# A helical minibinder for a DUF460 domain-containing protein

A phenylalanine near the end of the target chain is the only aromatic residue in a site otherwise rich in isoleucine, leucine and lysine. The target is a DUF460 domain-containing protein, possibly just one domain of it, and the binder has 69 residues and two helices. All structures here are predicted, and each outcome comes from comparing modelled interfaces, with nothing measured.

Target sequence: MKVIVGIDPGIITAISIIDINGNFVALESRRHFSKENIIEYLSRYGEPIIISCDVSNPPRLVKKISSTFNSRLILPSKNMTTKKKMKLVKRFEKMIKNKHERDALASAIFAYHKVLPLLRRIDKVVRENEKKEEIKAIAIKKKNIGNIKQLIENLEEFKN

Starting binder: SRIRQRRYERIATLFVLLSDIEEEYEEAEGELSEEEAREFEEMMDEIERVIRRLVRELDELEERERRRQ

This is the structural model for those sequences.
Amino acid sequence: MKVIVGIDPGIITAISIIDINGNFVALESRRHFSKENIIEYLSRYGEPIIISCDVSNPPRLVKKISSTFNSRLILPSKNMTTKKKMKLVKRFEKMIKNKHERDALASAIFAYHKVLPLLRRIDKVVRENEKKEEIKAIAIKKKNIGNIKQLIENLEEFKN
Amino acid sequence: SRIRQRRYERIATLFVLLSDIEEEYEEAEGELSEEEAREFEEMMDEIERVIRRLVRELDELEERERRRQ
């Protein structure tokens, strides 16, 4: 199962997990939640393809977890406000036990919304099966190209 | 399996390319000439046609493999 992960690091660290369809999977918070324990915890649920945080410049811990899973790190352009986070998690409020879990879940949902247009395009064309989930995971991990010359070169490679 | 993985990679790359072009189109909306807008739309349509062809070919390959089992 491919998953999207939100991390709220601190003395109390919270981890949120949703699937690539935006469904709730897990929400956990622990005092002194070590990197090694976070990696073990995430590995029980599937393959993290996205790691996210609610700040634009997260602690090194978040970056290390992202690289460990070869996941895409998705961050907001600016630190998320409490108001924005509360709005994002409104439909899951009964699952949330504390503010750290709220912030972690808001991060995962934010990341899901960032990739949702891409996922919807894939859904329209690729029928439901294992290949669709794999194609989505590959697409999510690719970086933006952003250069018109590069875009044209890529298109020419695939016309043949 | 290696052939399938290469096909998945090509399809995923084209979806990302389409997404990138759409972002540029939306960011430039209102500043584009009619010709520039048409060029973006034609490029997006061409990419979408290639994606649909590759997905169809992959579906057919998997169907043939399924029938031989």

Residues numbered above 100 belong to the target, including that phenylalanine, Phe158; lower numbers belong to the binder. Each design mutates the running best, initially the starting binder, and is compared with it.

## Design 1

Ala12→Pro with Ile21→Val, both in the first helix, is disfavored by the calculation. Proline keeps alanine's contacts with Ile138 and Ala139 and adds Ile135, but it lacks the backbone NH a helix needs, which may distort this stretch. Valine loses Leu151, and the Asp59 salt bridge to Lys131 also goes.

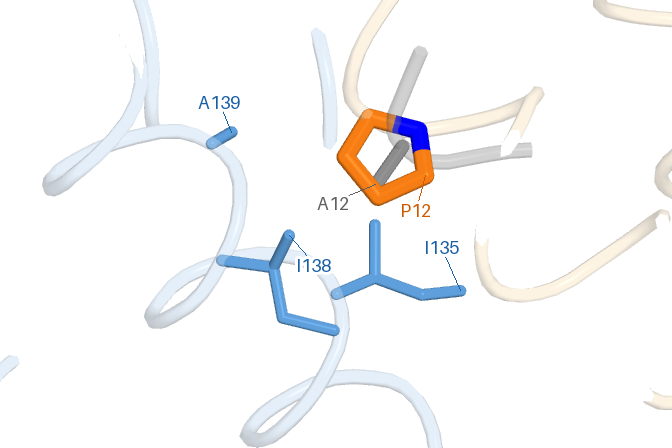
Ala12→Pro beside Ile135, Ile138 and Ala139, with the old side chain gray, the new one orange and target residues blue. Each close-up shows one of several predicted models, with close polar atoms joined by dashes; some don't hold up in repeat predictions, and the text doesn't count them.

## Design 2

Leu17→Phe with Glu24→Gln leaves the calculation essentially indifferent, and neither is kept. The ring retains Leu151 and reaches Ile145, Asn154 and Phe158, but gives up Leu155. Gln24 only grazes the target around Gly146 and Asn147. The wider contacts bring no clear benefit.

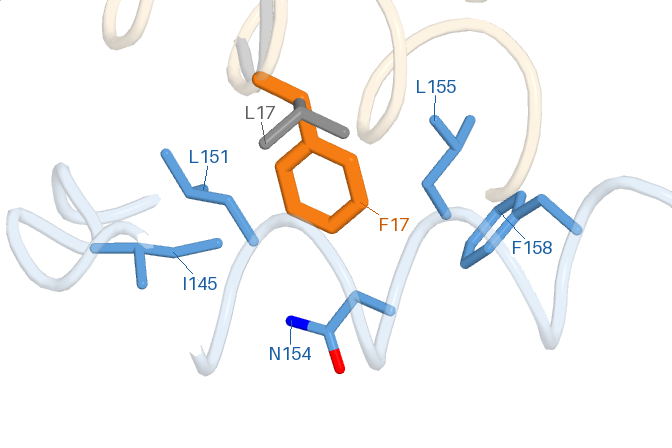
Leu17→Phe among Ile145, Leu151, Asn154, Leu155 and Phe158.

## Design 3

The calculation disfavors Phe15→Leu with Glu24→Lys. The Phe15 ring spans Arg121, Ile122, Val125 and Val126, whereas leucine reaches only Ile122 and Val125. Position 24 is marginal before and after, so poorer coverage of this largely hydrophobic patch is the likelier cause.

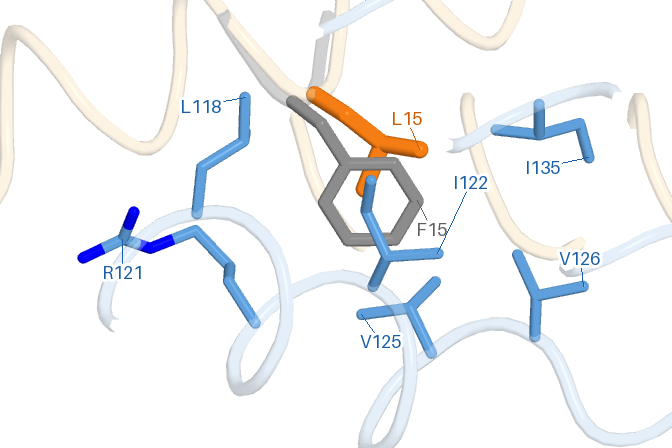
Phe15→Leu facing Leu118, Arg121, Ile122, Val125, Val126 and Ile135.

## Design 4

Tyr8→Arg and Ile21→Trp are together disfavored. Arginine still lies against Glu134 and Ile135, but it loses tyrosine's contact with Lys131 and forms no salt bridge. The bulky tryptophan trades Leu151 for Ile148 and Ile152. Either change could be responsible.

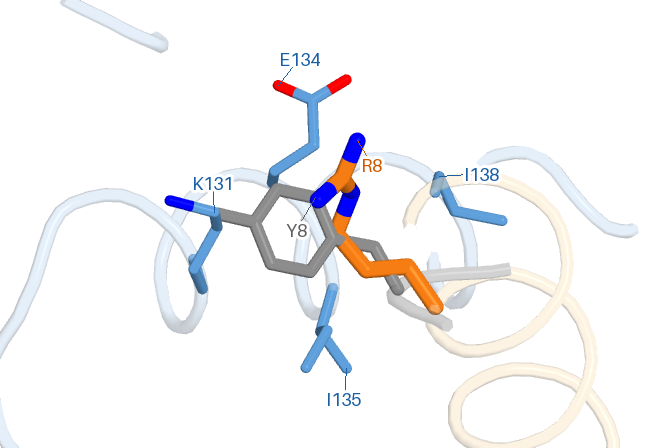
Tyr8→Arg near Lys131, Glu134, Ile135 and Ile138.

## Design 5

Leu17→Met with Met43→Leu is favored by the calculation and becomes the running best. Methionine keeps leucine's contacts with Leu151 and Leu155 while adding Ile145, Asn154 and Phe158, plausibly because its flexible chain adapts to the surface. On the second helix, Met43 only brushed Leu155, but Leu43 sits against Ile148 and Ile152. Both extend the hydrophobic packing, and their contributions cannot be separated.

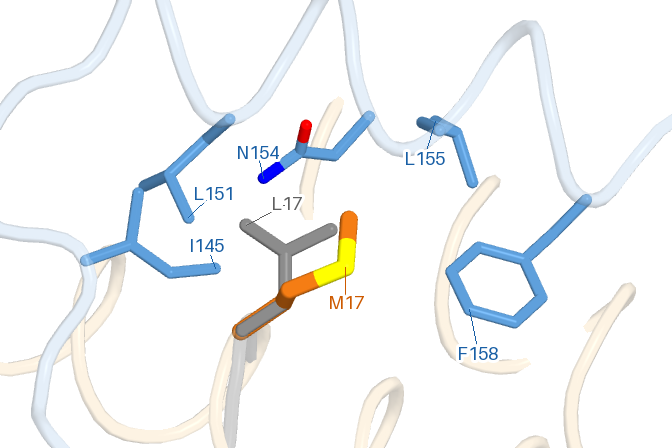
Leu17→Met among Ile145, Leu151, Asn154, Leu155 and Phe158.

## Design 6

Ile21→Val with Asp59→Glu is neither favored nor disfavored, so the running best stands. Valine holds Leu151 but lets go of Ile148. On the second helix, Glu59 loses aspartate's salt bridges to Arg127 and Lys131, which suggests that these are dispensable. The tolerance of Val21 here also casts suspicion on the proline in design 1.

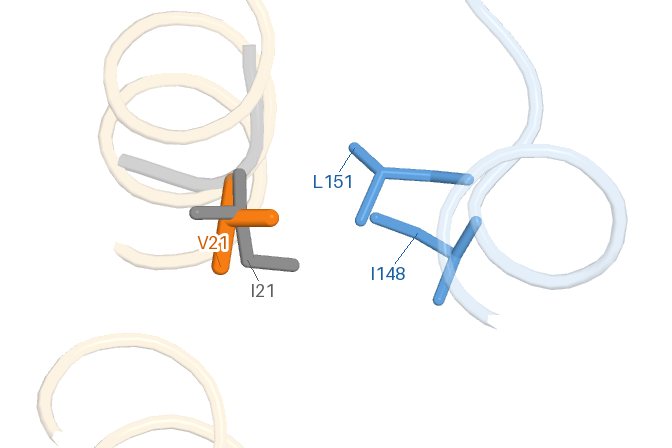
Ile21→Val next to Ile148 and Leu151.

## Design 7

Glu9→Gln with Arg10→Phe is strongly disfavored. Glutamine reduces the salt bridge with Lys142 to a hydrogen bond. Phe10 touches Phe158 as arginine did, but Thr13 and Leu14 lose that ring and Met17 loses Leu155. The lost charge pairing, the disturbed packing or both may account for the result.

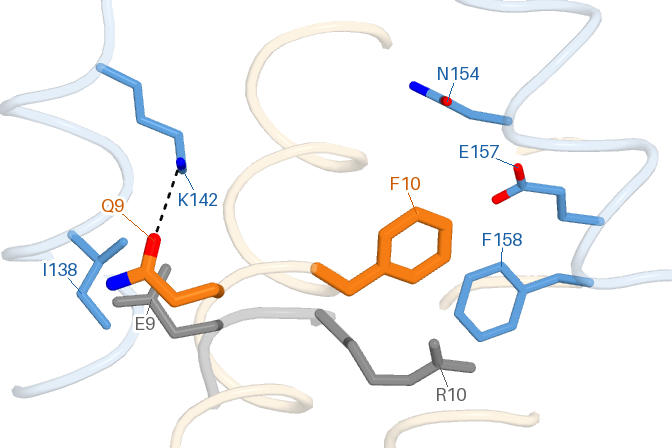
Glu9→Gln and Arg10→Phe with Ile138, Lys142, Asn154, Glu157 and Phe158.

## Design 8

The calculation disfavors Met17→Ile combined with Glu62→Pro. The shorter, branched isoleucine keeps Ile145 and Leu151 but no longer reaches Asn154, Leu155 or Phe158. Proline removes a salt bridge to Lys131 and probably disrupts the end of the second helix.

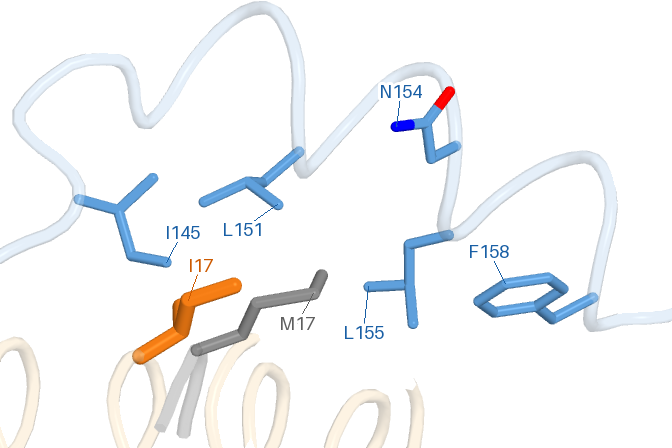
Met17→Ile among Ile145, Leu151, Asn154, Leu155 and Phe158.

## Design 9

Tyr8→Lys with Glu22→Ala is favored, and both mutations pass into the running best. Lysine gives up tyrosine's contact with Lys131, stays against Ile135 and forms a salt bridge with Glu134, which Arg8 did not do in design 4. Ala22 abandons the salt bridge to Arg121, so that pairing appears unnecessary. Nearby, Phe15 gains Ile135.

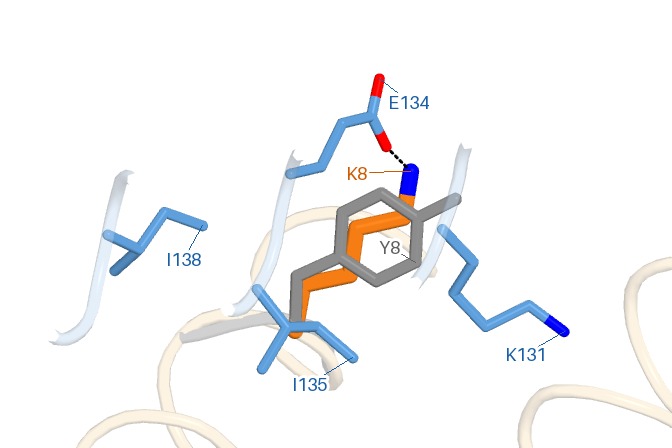
Tyr8→Lys near Lys131, Glu134, Ile135 and Ile138.

## Design 10

Phe15→Leu with Leu18→Ile is heavily disfavored. The binder can no longer be placed reliably, so no new contacts can be read. Previously Phe15 covered the patch from Arg121 to Ile135, and Leu18 rested on Arg121. As in design 3, leucine may be too small at position 15, though the second mutation could contribute.

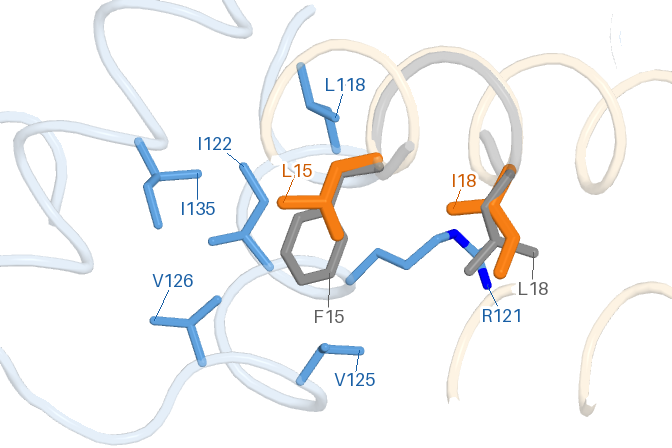
Phe15→Leu and Leu18→Ile with Leu118, Arg121, Ile122, Val125, Val126 and Ile135.

## Design 11

Phe15→Tyr, Met17→Ala and Ala22→Ser together are strongly disfavored, leaving the binder's placement uncertain. Tyrosine brings a hydroxyl to a mostly nonpolar patch, and alanine removes most of the side chain that lay on Ile145, Leu151, Asn154 and Phe158. These seem likelier causes than the change at position 22, which had little contact with Arg121.

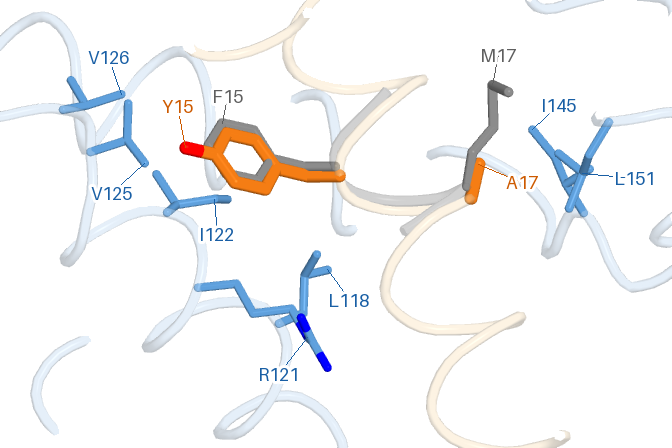
Phe15→Tyr and Met17→Ala with Leu118, Arg121, Ile122, Val125, Val126, Ile145 and Leu151.

## Design 12

Leu14→Phe, Leu43→Phe and Glu46→Asp make a design that the calculation disfavors. Phe14 meets Phe158 as leucine did, and Phe43 packs more fully than its predecessor, against Leu151, Ile152 and Leu155. The shorter Asp46 keeps the Lys159 salt bridge but loses packing on Leu155 and Lys159. These mixed changes offer no clear explanation.

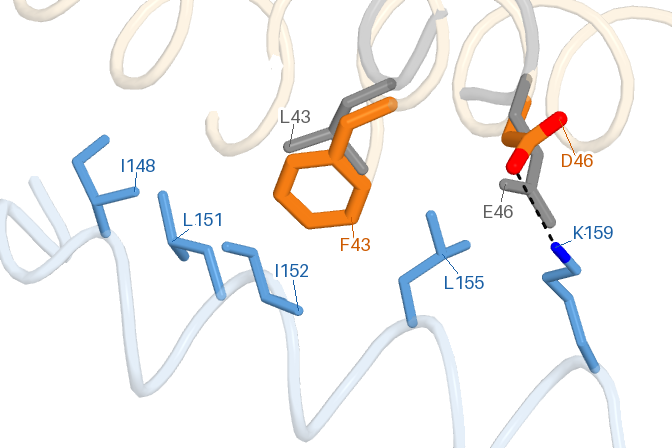
Glu46→Asp and Leu43→Phe with Ile148, Leu151, Ile152, Leu155 and Lys159.

## Design 13

With Arg10→Ile and Ala12→Val, the design is sharply disfavored and has no dependable modelled orientation. Arg10 lay along Phe158, while Ala12 fitted against Ile138 and Ala139, where valine may be too large. Both replacements also branch at the β-carbon, which suits a helix less well.

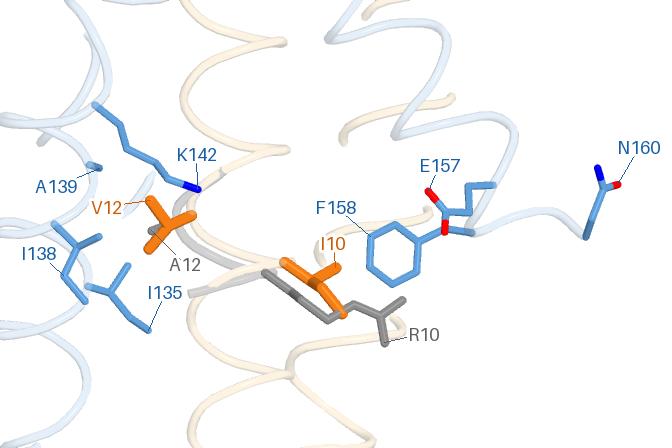
Ala12→Val and Arg10→Ile with Ile135, Ile138, Ala139, Lys142, Glu157, Phe158 and Asn160.

## Design 14

Asp20→Phe, Glu46→Ile and Ile47→Met are disfavored as a set. Phe20 reaches Leu151 but loses aspartate's contact with Asn144 and its hydrogen bond to the Ile145 backbone. Neither Ile46 nor Met47 engages the target consistently, so both Leu155 contacts and the Lys159 salt bridge disappear. One new hydrophobic contact apparently cannot offset this.

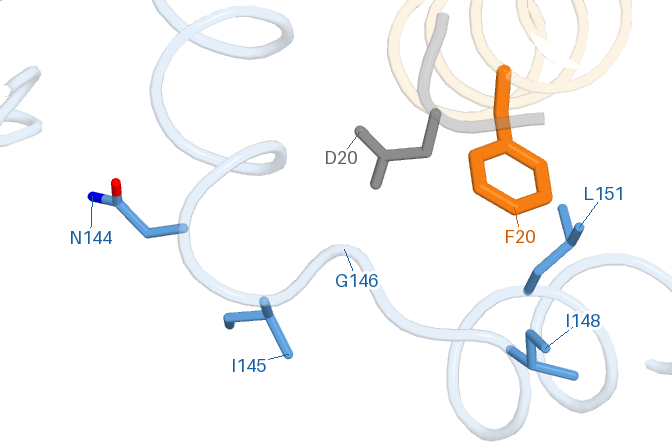
Asp20→Phe beside Asn144, Ile145, Gly146, Ile148 and Leu151.

## Design 15

The calculation disfavors Lys8→Glu with Arg10→His. Position 8 still touches Ile135, but its salt bridge with Glu134 becomes a close approach of two negative charges. Histidine keeps arginine's contact with Phe158, so repulsion is the more evident explanation.

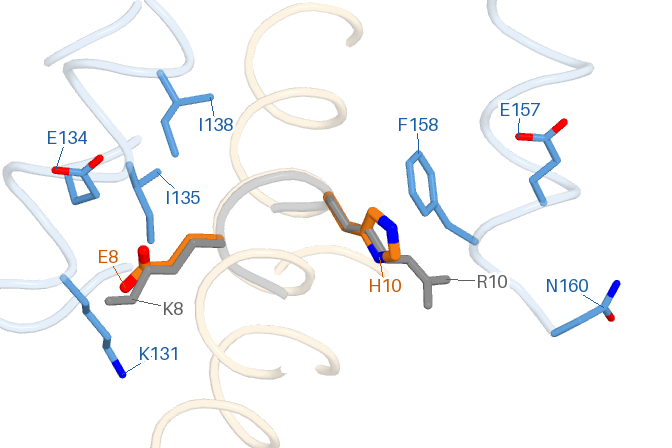
Lys8→Glu and Arg10→His with Lys131, Glu134, Ile135, Ile138, Glu157, Phe158 and Asn160.

## Design 16

Leu18→Phe paired with Arg52→Val is disfavored. The larger ring finds no partner beyond Arg121, which leucine already touched. On the second helix, valine hardly reaches Val125, where arginine's long chain had packed, and that loss may be the cost.

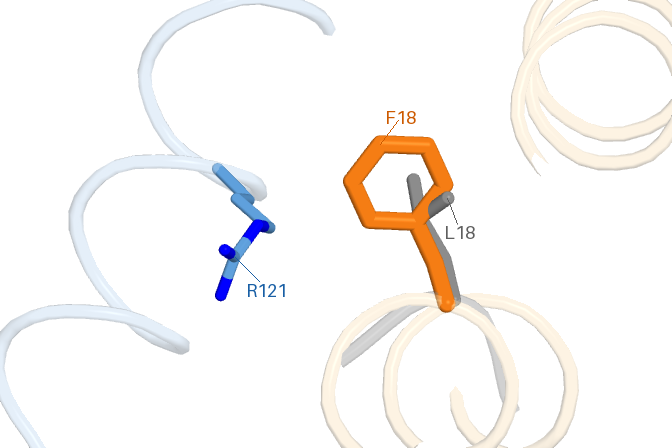
Leu18→Phe against Arg121.

## Design 17

Ser19→Asn, Ile21→Ala and Glu24→Gln are favored by the calculation, and all are carried forward. Where serine only skimmed Leu118 and Arg121, asparagine packs on both and hydrogen-bonds to Arg121. Gln24 exchanges glutamate's packing on Ile148 for contact with Asn147 and hydrogen bonds to the backbone of Gly146 and Ile148. Ala21 largely releases Leu151, while Asp20 picks it up and Glu39 and Leu43 gain Ile148. Gln24 made no such bonds in design 2, so it may depend on its neighbors, perhaps on room left by alanine.

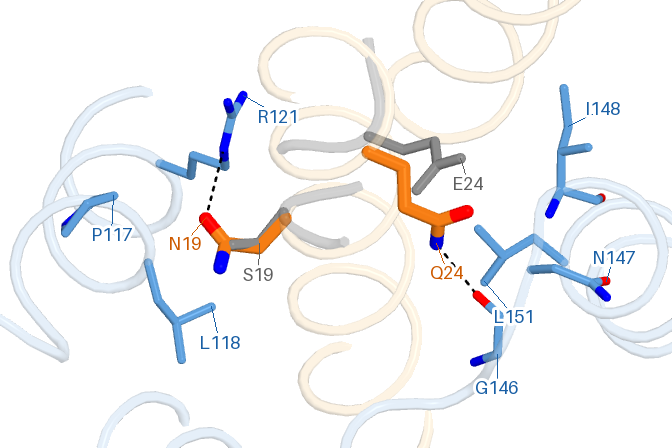
Ser19→Asn and Glu24→Gln with Pro117, Leu118, Arg121, Gly146, Asn147, Ile148 and Leu151.

## The final design

Design 17 is the best overall, combining its own mutations with those of designs 5 and 9. The calculation strongly favors it over the starting binder, and its interface is predicted with confidence.

Final binder: SRIRQRRKERIATLFVMLNDAAEQYEEAEGELSEEEAREFEELMDEIERVIRRLVRELDELEERERRRQ

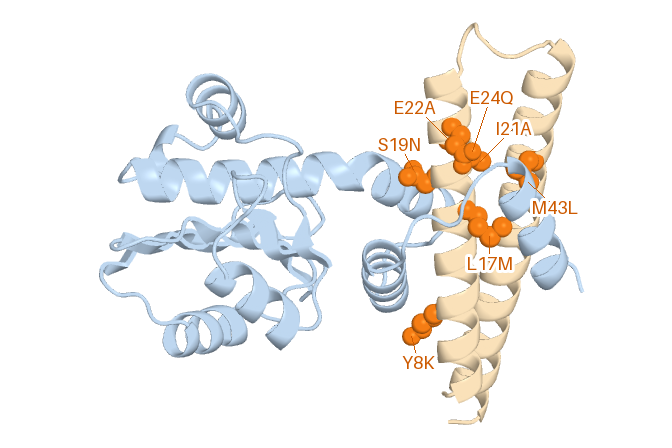
The final complex, with the target pale blue, the binder pale orange and side chains that differ from the start as orange spheres.

## What the target wants from a binder

The predictions favor a hydrophobic core with polar contacts at its edges, although mutations were always made in groups and single-residue preferences are inferred. In the core, they favor phenylalanine at position 15 over Ile122, Val125, Val126 and Ile135, flexible methionine at 17 across Ile145, Leu151 and Leu155, and small alanine at 12 against Ile138 and Ala139. Leu43 and Ile47 extend that packing along the target's last helix, while Arg10 and Leu14 rest on Phe158.

At the edges, the predictions favor lysine at 8 near Glu134, glutamates at 9 and 46 for Lys142 and Lys159, and hydrogen-bonding side chains at 19, 20 and 24 for Arg121 and the backbone from Ile145 to Ile148. Alanine suffices at 21 and 22.

The changes to avoid are those found in disfavored designs: proline within the helices, replacement of Phe15 or Arg10, shorter side chains at 17, negative charge at 8, and added bulk at 12, 14, 18, 20 or 21.